What a nanobody meets at a leucine loop on a KOW domain

The most distinctive residue at this site is a leucine. It sits in a loop of the target, just after a glycine and an alanine, and offers a greasy side chain where much of the surrounding surface is polar or charged. The target is a KOW domain-containing protein from Bacillota, and KOW domains are best known from ribosomal proteins and transcription factors. The binder is a nanobody, a single antibody domain that reaches its target mainly through three loops, CDR1, CDR2 and CDR3.

Target sequence: MEFERGQIVRSLAGHDKGRYFFVMDAEDGFLILADGKERKVDSPKRKRRKHTQSAGPWRHPVSQQLQSGALVPDSELRRALAAFREEHRGDKGGFTLGKKRHDRA

Starting nanobody: QVQLQESGGGLVQAGGSLRLSCAASGNISSFDAVGWYRQAPGKEREFVAGISRVGTNYADSVKGRFTISRDNAKNTVYLQMNSLKPEDTAVYYCAAYNYSPYKFYWGQGTQVTVSS

Co-folded model of the target and the binder:
Amino acid sequence: MEFERGQIVRSLAGHDKGRYFFVMDAEDGFLILADGKERKVDSPKRKRRKHTQSAGPWRHPVSQQLQSGALVPDSELRRALAAFREEHRGDKGGFTLGKKRHDRA
Amino acid sequence: QVQLQESGGGLVQAGGSLRLSCAASGNISSFDAVGWYRQAPGKEREFVAGISRVGTNYADSVKGRFTISRDNAKNTVYLQMNSLKPEDTAVYYCAAYNYSPYKFYWGQGTQVTVSS
């Protein structure tokens, strides 16, 4: 399944497991992720696609701005993710750590 | 290596205007977006205005007062700041951005001080 700029994903592995990010860009098997807090727009995280999971079809104006290629500030990413977490409190986003390491960078 | 250099900052009374310029060492039209950020003492750098292929966008605090534009022939981005308020006091940074490969470039900043 193909990821798009402006989607929210959940990390499935590594030190950021369970955190949500916006997809800023997609590269050869990788996603470029930012949340406006731990990974700001000017210092994003590069993560393998297979170590991420779509957080579902959730709409926010920030997602449309990212899809259009507009500059979106860190504060707007933070606000959008806070709103997402409030609307999805208690959501069951299951993921399982395997016996092997999955978080190679 | 891309270099961005801001100019046009200074001291201005509340209600006044300033025009900031940002000269780029590379071809400014090659960026996916260019824009302005600002940082007041003790605060995080915040977005002010951006211009991309899909248009312009502004922070709510500056809408209707600030206008971003660019001149590709002069390789320059401008920020026209009208109706300035003391809370606009900050260092203003020019920024340029590409989304493939994903990268931000920053200028050195220019001080804007708005006195009451």
């Amino acid at each position: 399944m193909e990821f798009e700029r402006g989607q929210i994903v959940r990390s499935l592995a590594g030190h950021d497991k369970g955190r949500y990010f916006f997809v800023m860009d997609a590269e050869d098997g990788f996603l470029i992720l930012a949340d406006g807090k731990e990974r700001k727009v000017d210092s994003p995280k590069r993560k393998r696609r297979k170590h991420t999971q779509s957080a579902g079809p959730w709409r926010h104006p920030v997602s449309q701005q990212l899809q259009s290629g507009a500059l979106v500030p860190d504060s707007e990413l933070r606000r959008a993710l806070a709103a997402f977490r409030e609307e999805h409190r208690g959501d069951k986003g299951g993921f399982t750590l395997g016996k092997k390491r999955h978080d190679r960078a | 290596q891309v270099q961005l250099q801001e100019s046009g900052g200074g001291l201005v009374q509340a209600g006044g205007s300033l025009r900031l310029s940002c000269a780029a060492s590379g071809n400014i039209s090659s960026f996916d977006a260019v824009g302005w950020y600002r940082q007041a003492p003790g605060k995080e750098r915040e977005f002010v205005a951006g211009i991309s292929r899909v248009g312009t966008n502004y922070a709510d605090s500056v809408k209707g007062r600030f206008t971003i534009s660019r001149d590709n022939a002069k390789n320059t981005v401008y920020l026209q700041m009208n109706s300035l308020k003391p809370e606009d006091t900050a260092v203003y940074y020019c920024a340029a951005y590409n989304y493939s490969p994903y990268k931000f470039y920053w200028g050195q900043g220019t001080q804007v001080t708005v006195s009451s």

Residues are numbered sequentially along each chain as shown. Structures and outcomes here were all computed, not measured: each change in binding reflects how a structure prediction model rated that variant's interface.

In the starting model, the target's leucine, L71, was met by the nanobody's F47, Y97 and F104, while N57 hydrogen-bonded to its backbone. Nearby, Y102 from CDR3 lay against target residues M24, D25, I32, V41 and P44 and hydrogen-bonded to the backbone of V41. Y99 packed against the target's R5, V54 against S68, and W106 both packed against and hydrogen-bonded to D42. Each candidate below was compared with the incumbent, the best design so far.

The first candidate carried P101Y. P101 sits in CDR3 beside Y102, and in the starting model it made no steady contact with the target. The change was predicted to be strongly deleterious, so the start remained the incumbent. The model could not place Y101 with confidence. Since P101 had little contact to lose, the likelier cost was to the loop itself, where a rigid proline gave way to a bulkier, more flexible residue.

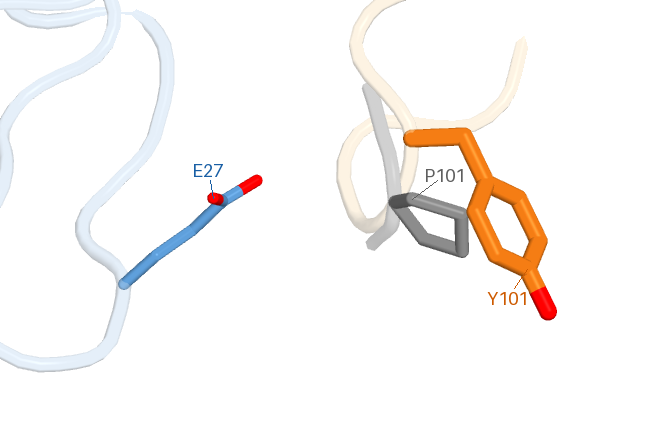
Close-up of P101Y, laid onto the earlier design's pose, with the old side chain in gray, the new one in orange and target residue E27 in blue. Each close-up shows one of several predicted models, with close polar atoms joined by dashes; some don't hold up in repeat predictions, and the text doesn't count them.

Next came V54Y in CDR2. V54 is a compact, greasy residue that rested on the target's S68. This candidate ranked lower than the incumbent, which was kept. No reliable position emerged for Y54, so its contacts cannot explain the result, though a large ring may simply have been too big for a spot that valine filled.

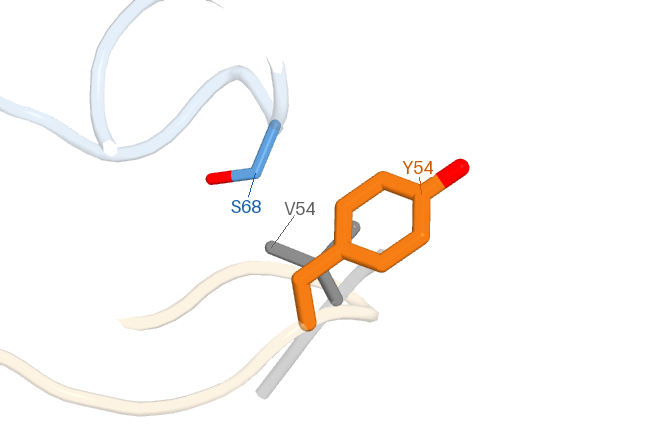
Close-up of V54Y with target residue S68.

A33Y moved to CDR1, where the small A33 made only slight contact with the target's G69 and L71. Computed binding went down sharply, and the alanine stayed. The model was unsure where Y33 belonged. Crowding is a reasonable inference, because a tyrosine is far larger than an alanine and this position already lies close to the target's loop.

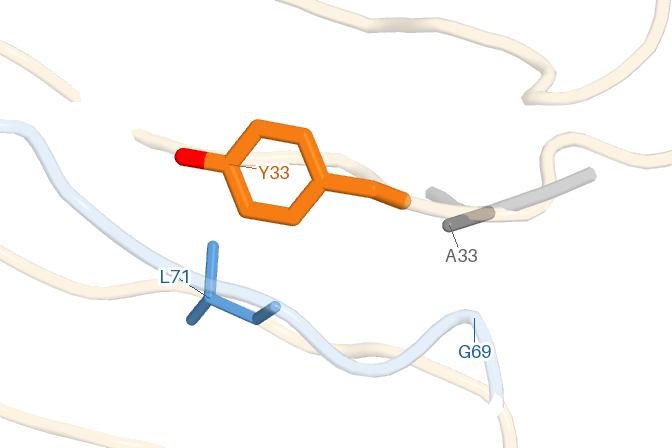
Close-up of A33Y with target residues G69 and L71.

Y102A cut back the broadest contact in the interface. Y102 packed against M24, D25, I32, V41 and P44 of the target and held the backbone of V41 through a hydrogen bond. The candidate underperformed the incumbent in silico by a wide margin and was dropped. A102 had no dependable placement, and an alanine has neither the ring nor the hydroxyl that tyrosine brought to this pocket.

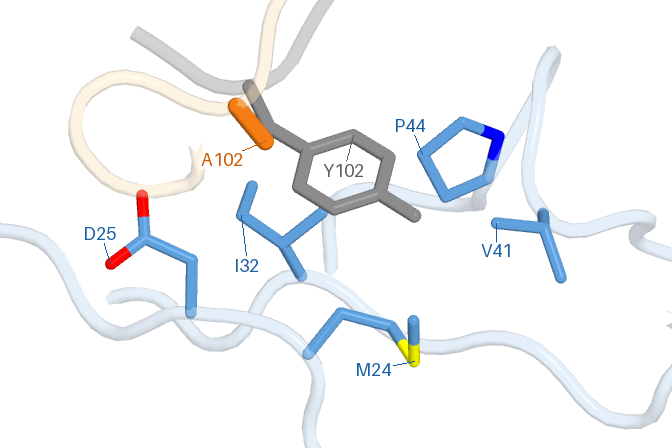
Close-up of Y102A with target residues M24, D25, I32, V41 and P44.

D32N exchanged a charged CDR1 side chain for a neutral one of nearly the same size. D32 only grazed the target's G69. This candidate ranked far higher than the incumbent and replaced it, so N32 was carried forward. N32 itself still only grazed G69, but contacts appeared elsewhere: the nanobody's Y37 packed against L71, Y99 hydrogen-bonded to R5, and the backbone of S100 hydrogen-bonded to D25. One plausible reason is that D32 had put a negative charge at the interface with no partner among its contacts, and asparagine removed it.

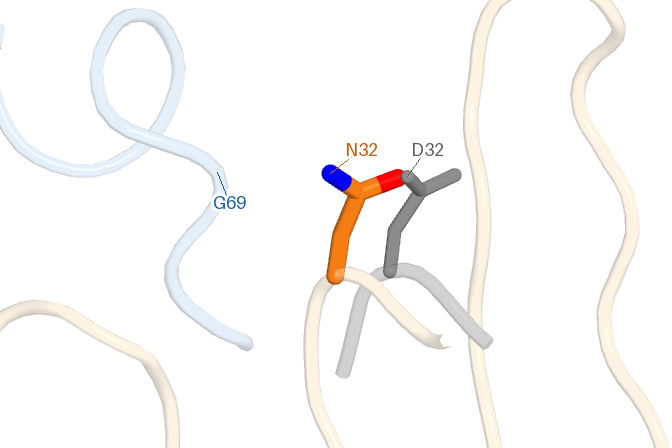
Close-up of D32N with target residue G69.

The next candidate joined two CDR3 changes, Y102P + F104L. In the new incumbent, Y102 kept all its earlier contacts and added a hydrogen bond from its own backbone to D25, while F104 packed against the target's V41 and D42. The pair was predicted to be highly deleterious, and neither change was kept. Neither new residue could be positioned with confidence. Both swaps removed an aromatic ring, which may be the common problem, but the trial cannot divide the blame between them.

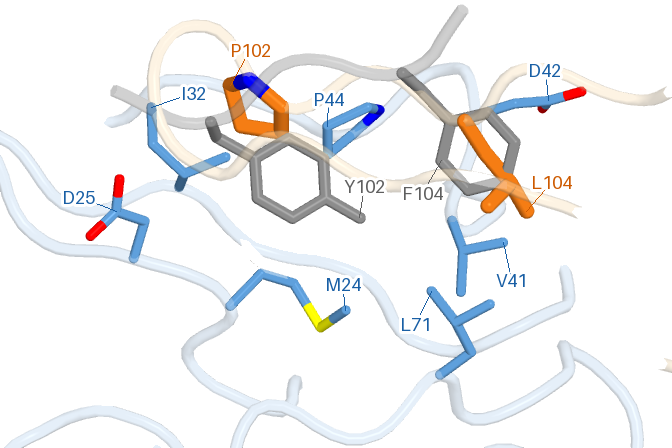
Close-up of Y102P + F104L with target residues M24, D25, I32, V41, D42, P44 and L71.

A33W returned to the CDR1 alanine, which now packed against the target's L71. Computed binding fell steeply, and A33 remained. As with tyrosine at this position, the model gave no trustworthy placement for the new side chain. Tryptophan is larger still, so lack of room again seems the simplest inference.

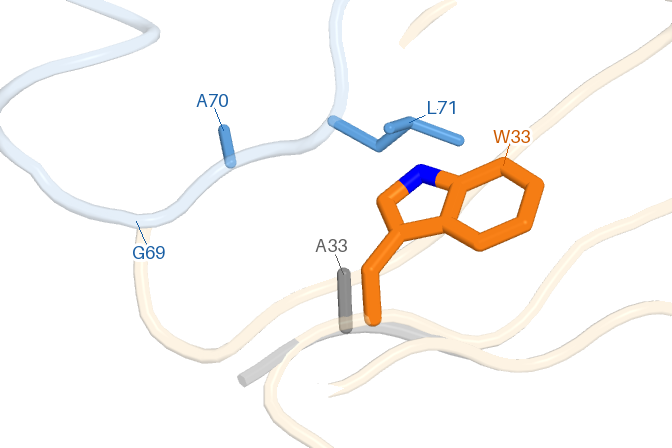
Close-up of A33W with target residues G69, A70 and L71.

N57Y + P101K paired a CDR2 change with one in CDR3. N57 hydrogen-bonded through its side chain to the backbone of L71, and P101 made slight contact with D25. The candidate ranked far below the incumbent, which was unchanged. The model settled on no position for Y57 or K101. Losing asparagine's compact polar group and losing the proline could each have contributed, and nothing here separates them.

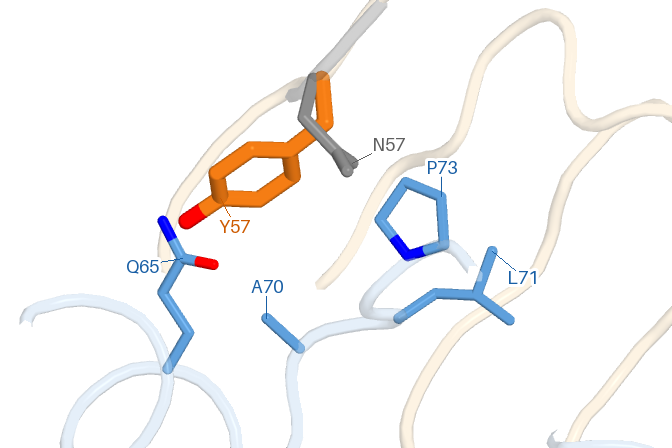
Close-up of N57Y + P101K, laid onto the earlier design's pose, with target residues Q65, A70, L71 and P73.

P101E tested the CDR3 proline by itself, still with its slight contact to D25. The outcome was a large drop in predicted binding, and P101 stayed. E101 could not be placed reliably. Two negative charges close together would be unfavorable, but the uncharged tyrosine had also done badly here, so the loss of proline is the explanation that covers both.

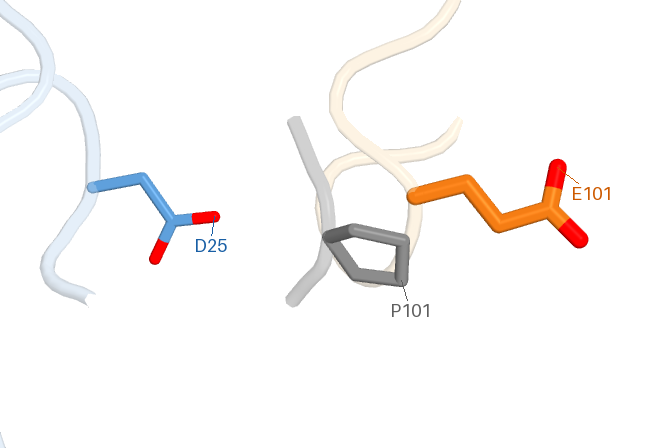
Close-up of P101E with target residue D25.

Y102F was a much finer cut than the alanine: it kept the ring and removed only the hydroxyl. Y102 still packed against M24, D25, I32, V41 and P44, with hydrogen bonds to the backbone of V41 and, from its own backbone, to D25. Even so, the candidate underperformed in silico by a large margin, and the tyrosine was retained. F102 kept its packing on M24, D25, I32 and P44 and its backbone hydrogen bond to D25, but it lost both contacts with V41. Y99 also lost its hydrogen bond to R5. The missing hydroxyl is the likely cause, since phenylalanine cannot replace that polar link.

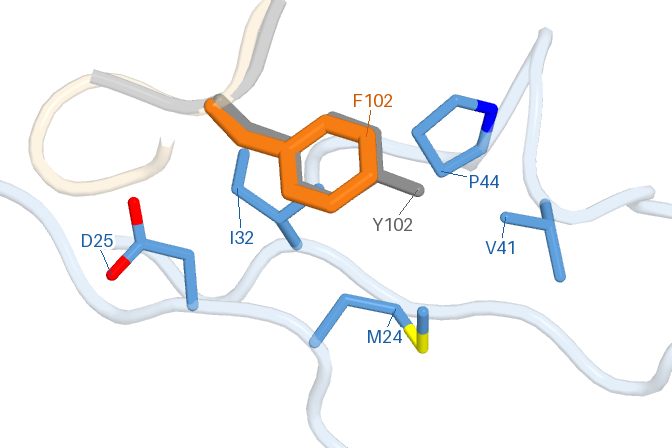
Close-up of Y102F with target residues M24, D25, I32, V41 and P44.

Y97L changed a CDR3 aromatic to a smaller, branched aliphatic residue. Y97 packed against the target's G69 and L71. The candidate was predicted to be beneficial and became the incumbent, now carrying N32 and L97. L97 touched only L71, and Y99 lost its hydrogen bond to R5, so the list of contacts does not account for the gain. A tentative reading is that leucine gives L71 a greasy partner without tyrosine's bulk or its polar hydroxyl.

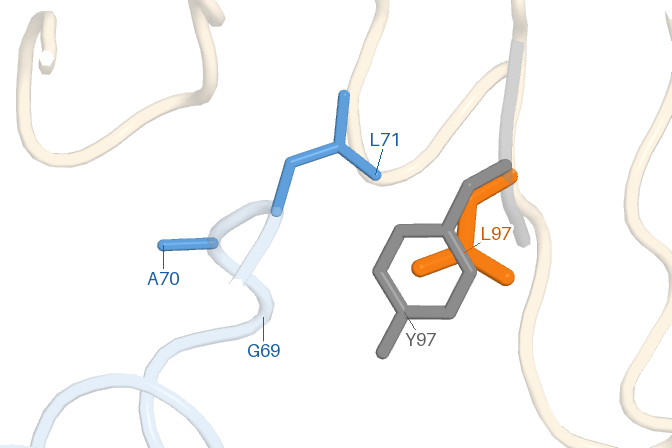
Close-up of Y97L with target residues G69, A70 and L71.

P101Y was then tried again, this time on the updated incumbent, where P101 still made slight contact with D25. It ranked far lower once more, and the proline was kept. Y101 found no lasting contact with the target, and the neighboring S100 and Y102 both lost their backbone hydrogen bonds to D25. That fits the idea that P101 helps to hold this stretch of CDR3 in a useful shape.

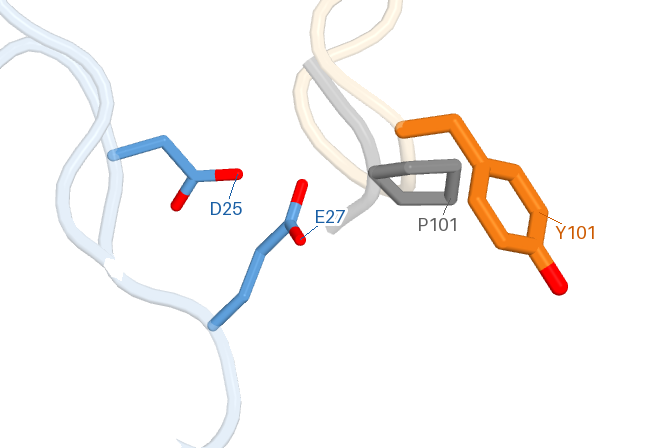
Close-up of P101Y on the updated design with target residues D25 and E27.

V34F + F104W enlarged two greasy side chains together. V34, in CDR1, made only slight contact with L71, while F104, in CDR3, packed against V41 and D42. The pair outperformed the incumbent in silico, so F34 and W104 joined N32 and L97. F34 still met L71 only slightly. W104 packed against V41, D42 and L71 and hydrogen-bonded to the backbone of V41, and the nanobody's S52 now packed against A70. Tryptophan's larger ring system and its polar NH suit those added contacts, but the changes were never tested apart, so the credit stays shared.

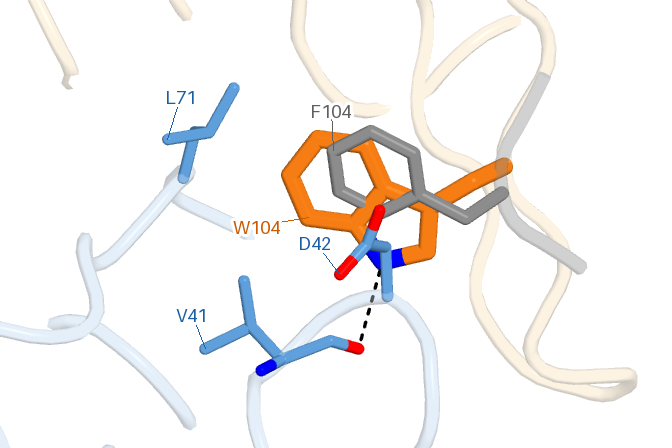
Close-up of F104W, from the V34F + F104W candidate, with target residues V41, D42 and L71.

Y99W + S100D altered two neighbors in CDR3. Y99 packed against R5, M24, D25 and G69 and hydrogen-bonded to the backbone of A70. S100 hydrogen-bonded to R5 and D25 through its side chain, and to D25 through its backbone as well. Computed binding went down, and both original residues stayed. W99 packed against R5, M24, L66 and G69 and hydrogen-bonded to the backbone of G69, but D100 had no steady contact. Contacts made by N32, S52 and L97 were lost, though R53 and V54 gained some. A second acid near D25 may have been unwelcome, but the pairing leaves the cause open.

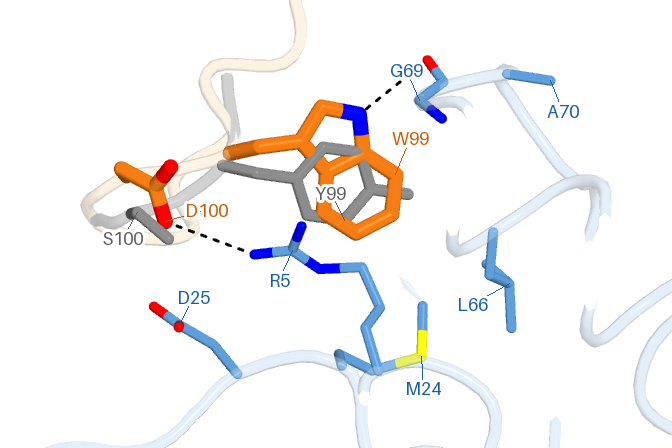
Close-up of Y99W + S100D with target residues R5, M24, D25, L66, G69 and A70.

N32E + Y99W combined a CDR1 change with the same tryptophan. N32 packed against G69, and Y99 held the contacts just described. This candidate also ranked lower, leaving the incumbent in place. E32 made no steady contact, while W99 kept R5 and G69 but lost M24 and D25. L97 again lost its contact with L71. Restoring a negative charge at position 32 may have hurt, in keeping with the earlier gain from removing one, although W99 could be equally responsible.

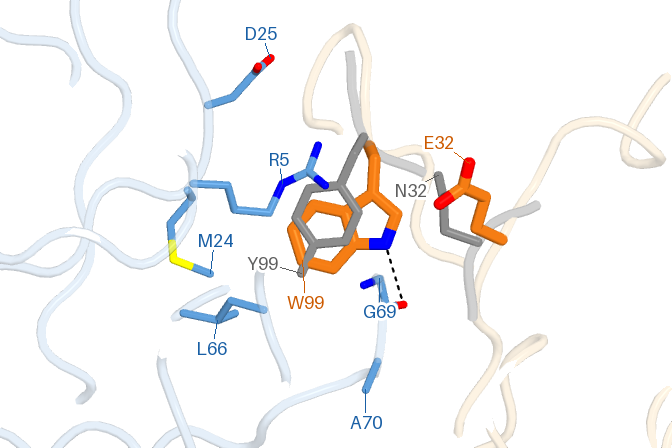
Close-up of N32E + Y99W with target residues R5, M24, D25, L66, G69 and A70.

S100I replaced a small polar CDR3 residue with a greasy one, putting at stake the side-chain hydrogen bonds to R5 and D25 and the backbone one to D25. The change was predicted to be roughly neutral, and the incumbent was kept. I100 only brushed against R5, and all of those hydrogen bonds disappeared. Y99, however, gained packing on L66 and a backbone hydrogen bond to R5 while losing its packing on M24 and D25. Gains and losses may have offset each other.

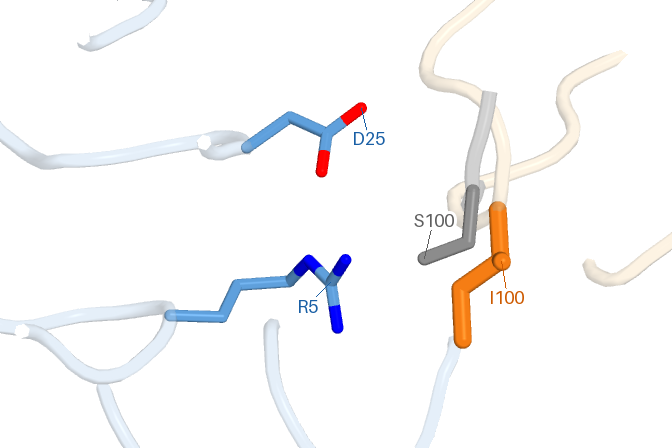
Close-up of S100I with target residues R5 and D25.

Y99D put a short acid where the CDR3 tyrosine had packed against R5, M24, D25 and G69 and hydrogen-bonded to the backbone of A70. Its predicted effect was severely deleterious, and Y99 stayed. D99 did form a salt bridge with R5, along with a backbone hydrogen bond to it, but the packing was gone, as were S100's hydrogen bonds to D25. One attractive charge pair probably could not make up for the lost aromatic surface.

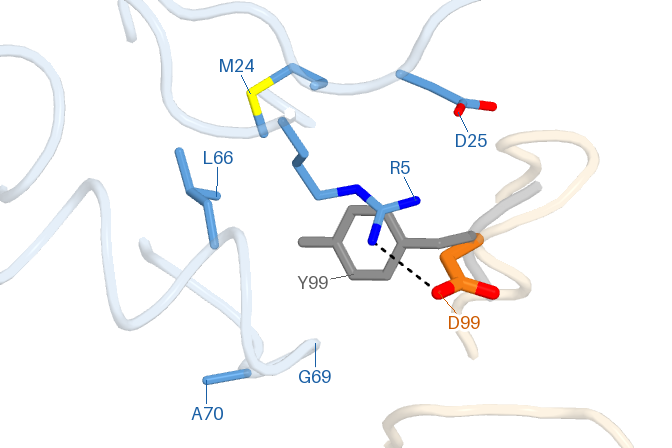
Close-up of Y99D with target residues R5, M24, D25, L66, G69 and A70.

The best design overall was therefore the starting nanobody with D32N + Y97L + V34F + F104W. It was predicted to bind far better than the start, with a confidently modelled interface, though whether it binds in reality is unknown.

Final nanobody: QVQLQESGGGLVQAGGSLRLSCAASGNISSFNAFGWYRQAPGKEREFVAGISRVGTNYADSVKGRFTISRDNAKNTVYLQMNSLKPEDTAVYYCAALNYSPYKWYWGQGTQVTVSS

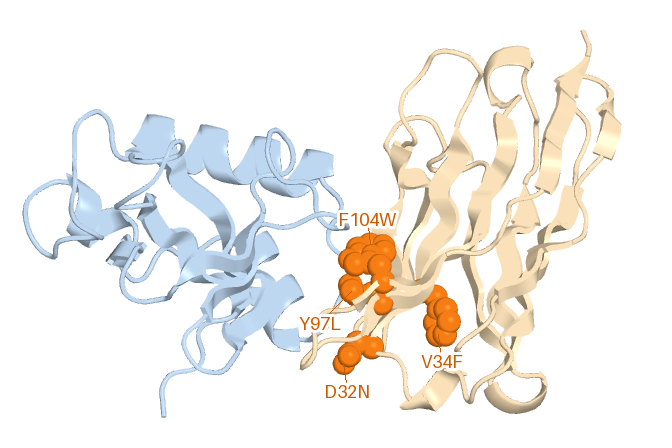
The whole final complex, with the target in pale blue, the nanobody in pale orange and the side chains that differ from the start shown as orange spheres.

What does this target want from a binder? The predictions favor an aromatic and greasy core around L71 and V41, framed by a few well-placed polar groups. Position 102 carries much of it and calls for tyrosine: alanine and phenylalanine both fell far behind, so the ring alone was not enough. Position 104 favors a large aromatic. Tryptophan was part of a winning pair and leucine part of a losing one, so that lesson is likely but not isolated. Position 97 favors leucine over tyrosine against L71.

Position 99 also favors tyrosine, which lies across R5, M24, D25 and G69. Aspartate failed badly there despite its salt bridge, and tryptophan appeared only in losing pairs. Next to it, position 100 looks more forgiving, since isoleucine matched serine, while aspartate was tried only alongside another change.

Around that core, the predictions favor restraint. Position 33 should stay small, as both large aromatics were costly. Position 54 suits a compact valine better than tyrosine. Position 32 favors neutral asparagine over aspartate, and glutamate fared poorly there in a pair. N57 is worth keeping for its hydrogen bond to the backbone of L71, though it was changed only together with P101.

P101 teaches a broader point. It barely touched the target, yet tyrosine and glutamate each failed there, and lysine failed as part of a pair. A residue can matter for the shape it gives a loop as well as for what it touches. For this site, the predictions favor keeping that proline, matching greasy surface with greasy side chains, and avoiding both unpaired negative charge and bulk where the fit is already close.